A histidine on a β-strand stands out in the largely acidic site considered here, which spans strands, loops and a helical face of a DUF6894 domain-containing protein from Lichenibacterium. The binder is a nanobody.

Target sequence, possibly one domain of the protein: MARYYFDVQDGRGFHRDEIGDEFDSFEEAREQAQALLPDIAREELPDGDLHVITCDVRDESGRIIYRGKLTFEGTRDPPWVPRLD

Starting nanobody: EVQLVESGGGVVQPGGSLRLSCAASGFTGITGGQYWYRQAAGIERELIASIHRSGSTSYVDSVKGRFTISRDNSENTMYLQMNSLRAEDTGLYYCARKTLYPDPDDPGEYIFELYWGQGTLVTVSS

Folding the sequences together gives this model.
Amino acid sequence: MARYYFDVQDGRGFHRDEIGDEFDSFEEAREQAQALLPDIAREELPDGDLHVITCDVRDESGRIIYRGKLTFEGTRDPPWVPRLD
Amino acid sequence: EVQLVESGGGVVQPGGSLRLSCAASGFTGITGGQYWYRQAAGIERELIASIHRSGSTSYVDSVKGRFTISRDNSENTMYLQMNSLRAEDTGLYYCARKTLYPDPDDPGEYIFELYWGQGTLVTVSS
């Protein structure tokens, strides 16, 4: 097992994980980041037409070894084919 | 207000089984992971099992193959199934939950917190 930390960046700032968590592999830590992003989005949305959240997986040496990014983008009056009649 | 309440502890013979439950209530933030710790007499509380937000699980070597952590998707309840119990498994078992909350003193920040239950006693003796 190794310890990984899950830092969150959103439109409000940077949020460092000082607790961390132990995983049997990097792949499981990557999956944790992928699972956290929808939950953070659930808590922060709705929040306009552009919302970007990142979750960085940081190892014990302080190196960021994986970054997950979730983006919501809404567009009013999206492009479409004009009517020809 | 947040609460974690363990149940299911008791007295059991070696080789026996117990199922612990941890009921969570009042949590409004994001859950990062859920854990079982145990504390035997004279030693510090130790992590024994984790179920991560992704659903993956991790165990310390001393319980691998004997203990299974799980959770109920429709309720804030986590479980520890303990099989093939040994005398060295005797101790006070705590559930814990790692959460992210917006910092009330700095609205642009999350606080990572680890919350604890009160513990449930497991005694393995003949």

Every structure and outcome here is computed, and binding has not been measured. Numbering runs sequentially along each chain, not by an antibody scheme. All mutations are in the nanobody, and each mutant is compared with the parent, the best design so far.

## Mutant 1: R53K

In CDR2, Arg53 forms a salt bridge with target Asp39, rests against Ala35 and makes a backbone hydrogen bond to Gln32. What does R53K do?

Prediction: The mutant comes out level, and the parent stays. Lysine keeps these contacts, so either positive side chain seems to serve.

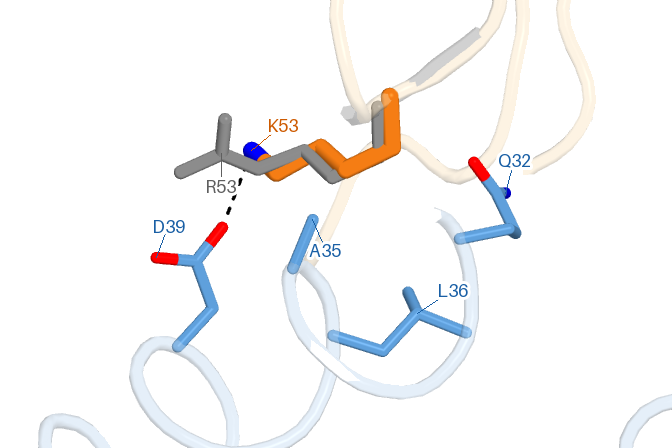
R53K beside target Gln32, Ala35 and Asp39, with the old side chain gray, the new one orange and target residues blue. Each close-up shows one of several predicted models, with close polar atoms joined by dashes; some don't hold up in repeat predictions, and the text doesn't count them.

## Mutant 2: Y59F and E109D

Tyr59 in CDR2 grazes target Met1, while Glu109 in CDR3 brushes target Phe14 and His15. Do Y59F and E109D matter?

Prediction: The pair makes no clear difference and is dropped. Asp109 gains a hydrogen bond to target His15 and Phe59 stays peripheral, suggesting that these margins tolerate conservative changes.

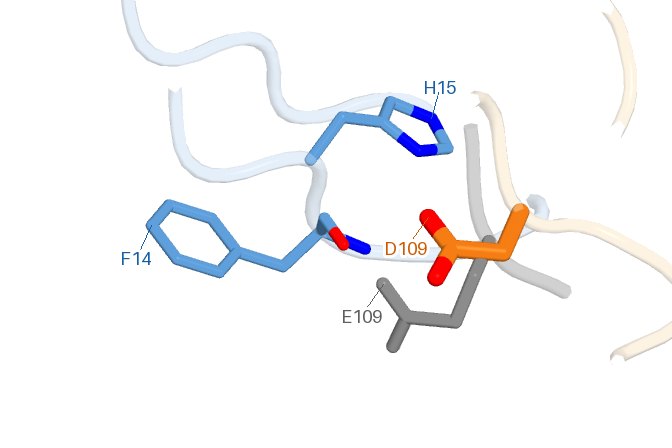
E109D near target Phe14 and His15.

## Mutant 3: G32L

Gly32 in CDR1 makes a backbone hydrogen bond to target Gln32. How does G32L fare?

Prediction: It comes out far ahead and becomes the parent. Leucine keeps the bond and, along with binder Ile30, now meets target Leu36, although binder Arg53 leaves target Ala35. Covering a hydrophobic spot on the helix probably explains the gain.

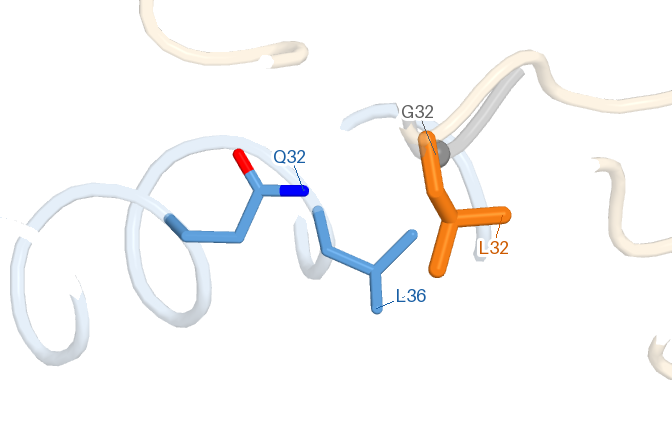
G32L with target Gln32 and Leu36.

## Mutant 4: L100F and F112H

In CDR3, Leu100 touches target Ile40, and Phe112 lies across target His15, Arg16 and Asp17. What follows from L100F with F112H?

Prediction: The mutant falls behind and is set aside. Phe100 adds contacts with target Val8 and His15. His112 hydrogen-bonds to the backbone of target Phe6 but loses His15 and Arg16. That lost packing may outweigh the additions, though either mutation could be responsible.

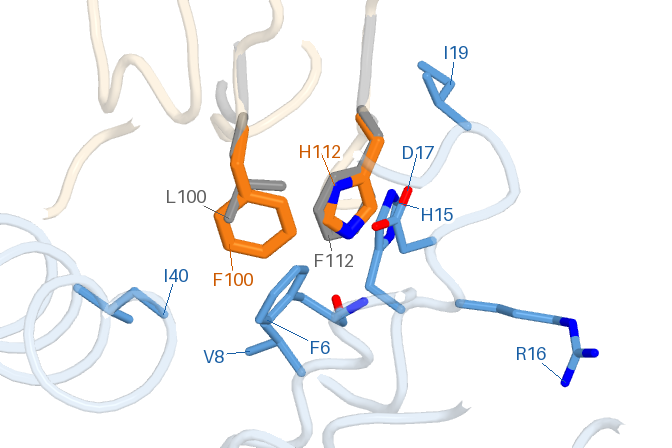
L100F and F112H among target Phe6, Val8, His15, Arg16, Asp17 and Ile40.

## Mutant 5: Y59I and F112V

Tyr59 hardly reaches target Met1, whereas Phe112 covers target His15 through Asp17. What if Y59I and F112V replace both rings?

Prediction: The parent stays far ahead. Ile59 remains marginal, and Val112 retains only target His15. Binder Glu109 loses its bond to that histidine, and binder Tyr110 its packing against target Arg12. Valine is plausibly too small, but Y59I may contribute.

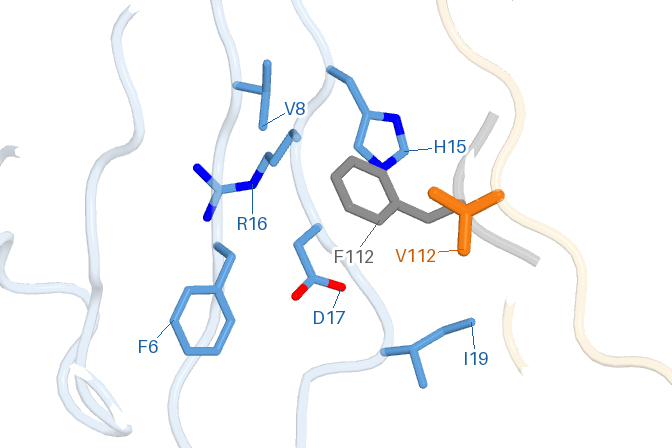
F112V beside target His15, Arg16 and Asp17.

## Mutant 6: K98E

Lys98 in CDR3 forms a salt bridge with target Asp17, leans on Ile19 and hydrogen-bonds to the Gly20 backbone. What is the effect of K98E?

Prediction: This mutant comes out behind, so lysine stays. Glutamate still touches target Ile19, but gives up the polar bonds and sits near Asp17 and Asp21, which probably repel it.

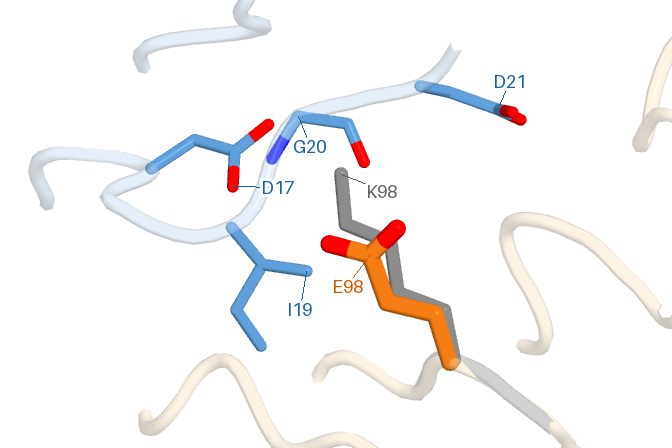
K98E with target Asp17, Ile19, Gly20 and Asp21.

## Mutant 7: D105G and F112Y

Asp105 in CDR3 has no lasting target contact, while Phe112 rests on target His15, Arg16 and Asp17. Where do D105G and F112Y leave the design?

Prediction: It finishes about even, and neither is kept. Gly105 makes no steady contact. Tyr112 preserves the packing and adds hydrogen bonds to the target backbone at Phe6 and His15, so the ring seems to matter more than the hydroxyl.

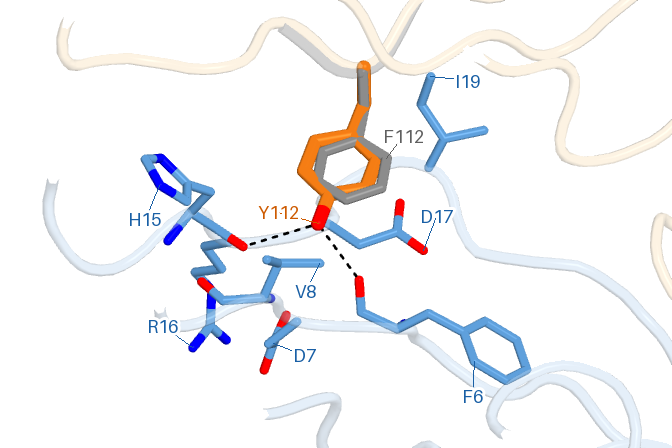
F112Y near target Phe6, His15, Arg16 and Asp17.

## Mutant 8: I111V

Ile111 in CDR3 makes no consistent contact with the target. Does I111V change anything?

Prediction: The result is a near tie, and the parent stands. Valine also stays clear of the target. Binder Glu109 loses its hydrogen bond to target His15, apparently at little cost.

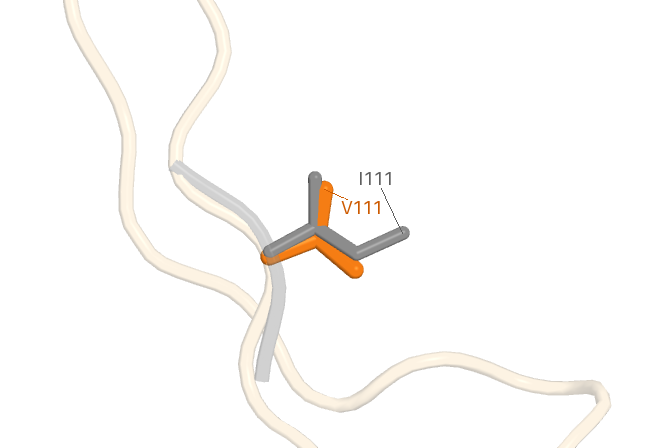
I111V, with no target residue close enough to draw.

## Mutant 9: T57I and Y110W

Thr57 in CDR2 skims target Asp24 and Glu28. Tyr110 in CDR3 hydrogen-bonds to target Arg12 and Glu44 and lies against Arg12 and His15. How do T57I and Y110W compare?

Prediction: Together they come out ahead, and both enter the parent. Trp110 hydrogen-bonds to target Asp10 and Glu44, makes a backbone bond to His15, and spreads over Arg12, His15 and Glu43. Ile57 only grazes target Asp24, so the broader ring is the likelier cause, though it is not tested alone.

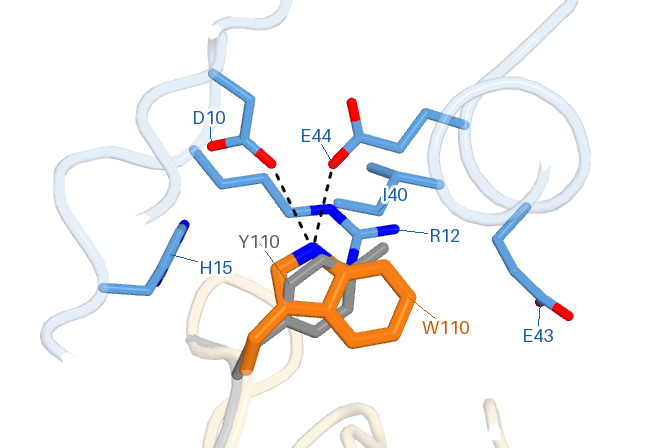
Y110W among target Asp10, Arg12, His15, Glu43 and Glu44.

## Mutant 10: W110Y and L114R

Trp110 reaches from target Asp10, Arg12 and His15 to Glu43 and Glu44, and Leu114 in CDR3 touches target Ile19. What happens with W110Y and L114R?

Prediction: The pair lands behind and is discarded. Tyr110 contacts target His15 and Ile40 but lacks the bonds to Asp10 and Glu44. Arg114 keeps target Ile19 while approaching the positive Arg3. Lost bonds, repulsion or both could be at work.

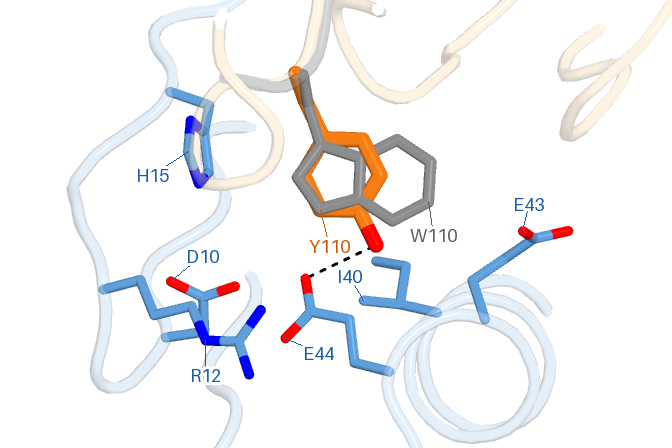
W110Y with target Asp10, His15, Ile40 and Glu44.

## Mutant 11: K98T and P107Y

Lys98 engages target Asp17, Ile19 and Gly20, while Pro107 in CDR3 just reaches target Arg12. What do K98T and P107Y bring?

Prediction: They put the mutant behind, leaving the parent unchanged. Thr98 merely brushes target Ile19, and Tyr107 is as peripheral as proline. Losing lysine's salt bridge and hydrogen bond is the more plausible cause.

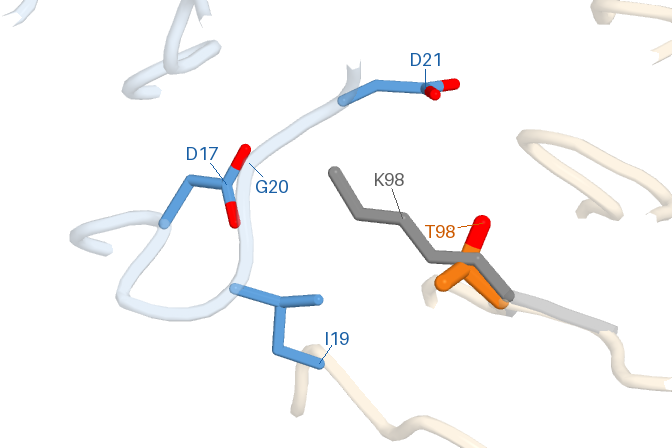
K98T beside target Asp17, Ile19 and Gly20.

## Mutant 12: K98D

Lys98 extends to the target loop carrying Asp17, Ile19 and Gly20. How does K98D turn out?

Prediction: It comes out far behind and is not adopted. Aspartate has only glancing contact with target Ile19 and Gly20. It shares glutamate's negative charge but also forfeits the packing, which may explain the larger setback.

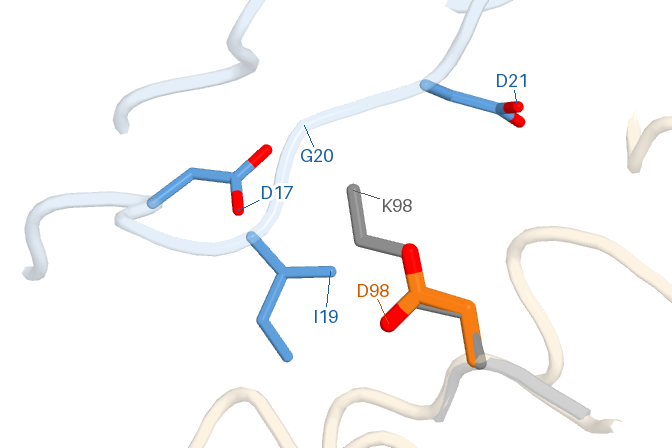
K98D near target Asp17, Ile19, Gly20 and Asp21.

## Mutant 13: S58V

Ser58 in CDR2 lightly touches target Met1, Glu22, Phe23, Asp24 and Glu28. What comes of S58V?

Prediction: Neither design pulls ahead, so serine stays. Valine settles against target Met1, Phe23 and Asp24, and the contacts do not explain why this brings no gain.

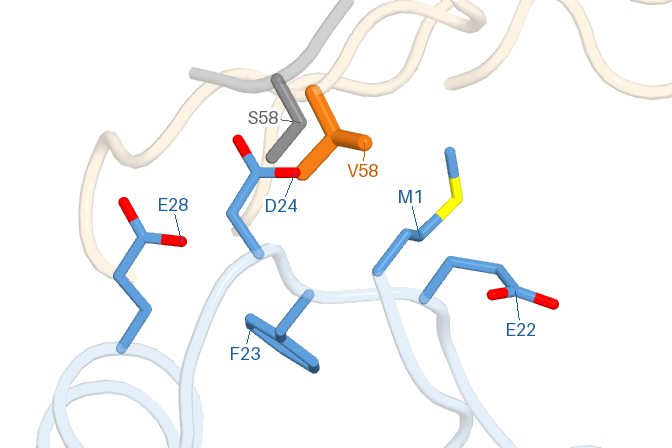
S58V with target Met1, Phe23 and Asp24.

## Mutant 14: R53H and E113R

Arg53 pairs with target Asp39 and has a backbone bond to Gln32, while Glu113 in CDR3 grazes target Ile19. Do R53H and E113R shift the balance?

Prediction: The mutant roughly matches the parent, which is retained. His53 keeps the backbone bond, hydrogen-bonds to target Asp39 and fits against Ala35, Leu36 and Asp39. Arg113 stays marginal. The new contacts may offset losing the salt bridge and binder Trp110's bonds to target Asp10 and Glu44.

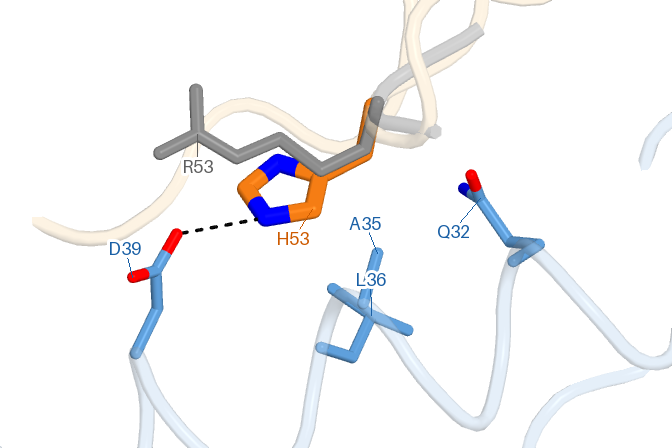
R53H beside target Gln32, Ala35, Leu36 and Asp39.

## Mutant 15: L32T

Leu32 sits against target Leu36, with a backbone bond to Gln32. What does L32T do?

Prediction: Threonine comes out behind, and leucine is kept. Both contacts survive, but binder Ile30 loses target Leu36. A smaller, more polar side chain probably covers this hydrophobic spot less well.

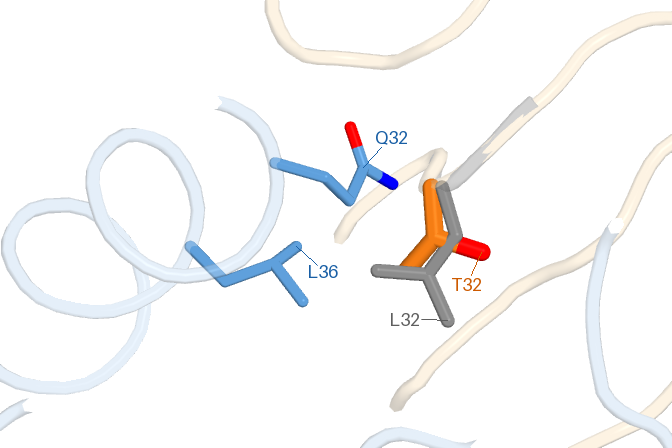
L32T with target Gln32 and Leu36.

## Mutant 16: S58I

Ser58 skirts target Met1, Glu22 through Asp24, and Glu28. Where does S58I place the design?

Prediction: It ends up level, and the parent carries on. Like valine, isoleucine meets target Met1, Phe23 and Asp24, suggesting that extra hydrophobic contact here is worth little.

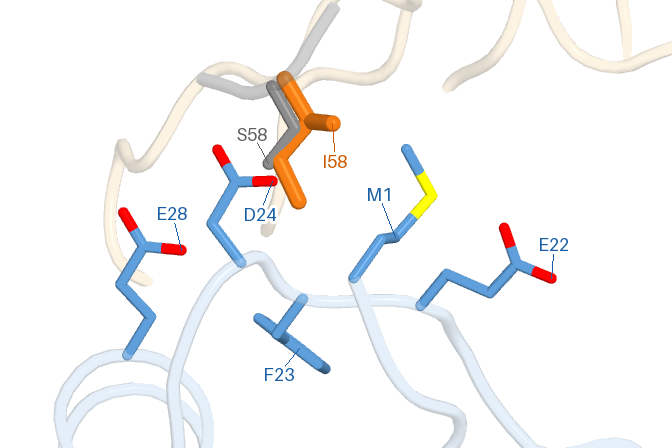
S58I near target Met1, Phe23 and Asp24.

## Mutant 17: L32Y and Y59I

Leu32 contacts target Gln32 and Leu36, and Tyr59 brushes target Met1. What results from L32Y with Y59I?

Prediction: The mutant trails far behind, and neither mutation is kept. Tyr32 holds both contacts and adds a hydrogen bond to target Asp17, but binder Ile30 loses target Leu36. Tyrosine may be too bulky. However, Y59I also accompanies the large drop in mutant 5, so it may matter despite its faint contacts.

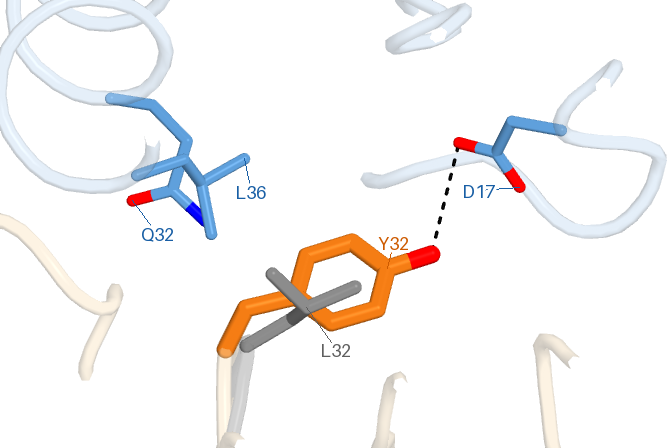
L32Y among target Asp17, Gln32 and Leu36.

## What this target wants

The best design is mutant 9, carrying G32L, T57I and Y110W. It comes out far ahead of the start in the prediction, with moderate confidence in the modelled interface.

Final nanobody: EVQLVESGGGVVQPGGSLRLSCAASGFTGITLGQYWYRQAAGIERELIASIHRSGSISYVDSVKGRFTISRDNSENTMYLQMNSLRAEDTGLYYCARKTLYPDPDDPGEWIFELYWGQGTLVTVSS

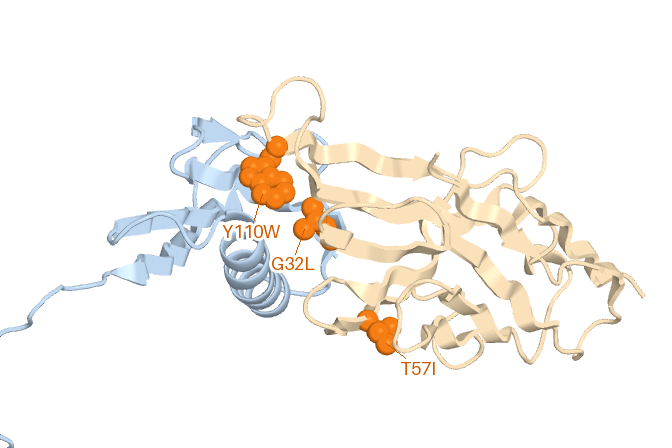
The final complex, with the target pale blue, the binder pale orange and side chains that differ from the start as orange spheres.

The predictions favor a medium-sized hydrophobic side chain at binder position 32, where leucine joins binder Ile30 against target Leu36. They favor a long, positive lysine at 98, facing the acidic loop around target Asp17. Aromatic rings appear to suit the region around target His15, with tryptophan at binder position 110 and phenylalanine or tyrosine at 112, although this evidence comes from paired mutations. Binder position 53 accepts several partners for target Asp39, including arginine and lysine.

In the binder, the predictions argue most clearly against an acidic residue at 98 and glycine or threonine at 32. Paired mutations also cast doubt on tyrosine at 32, isoleucine at 59, threonine at 98, smaller residues at 112 and arginine at 114. Extra contacts alone, such as those at 58, are not enough to improve predicted binding.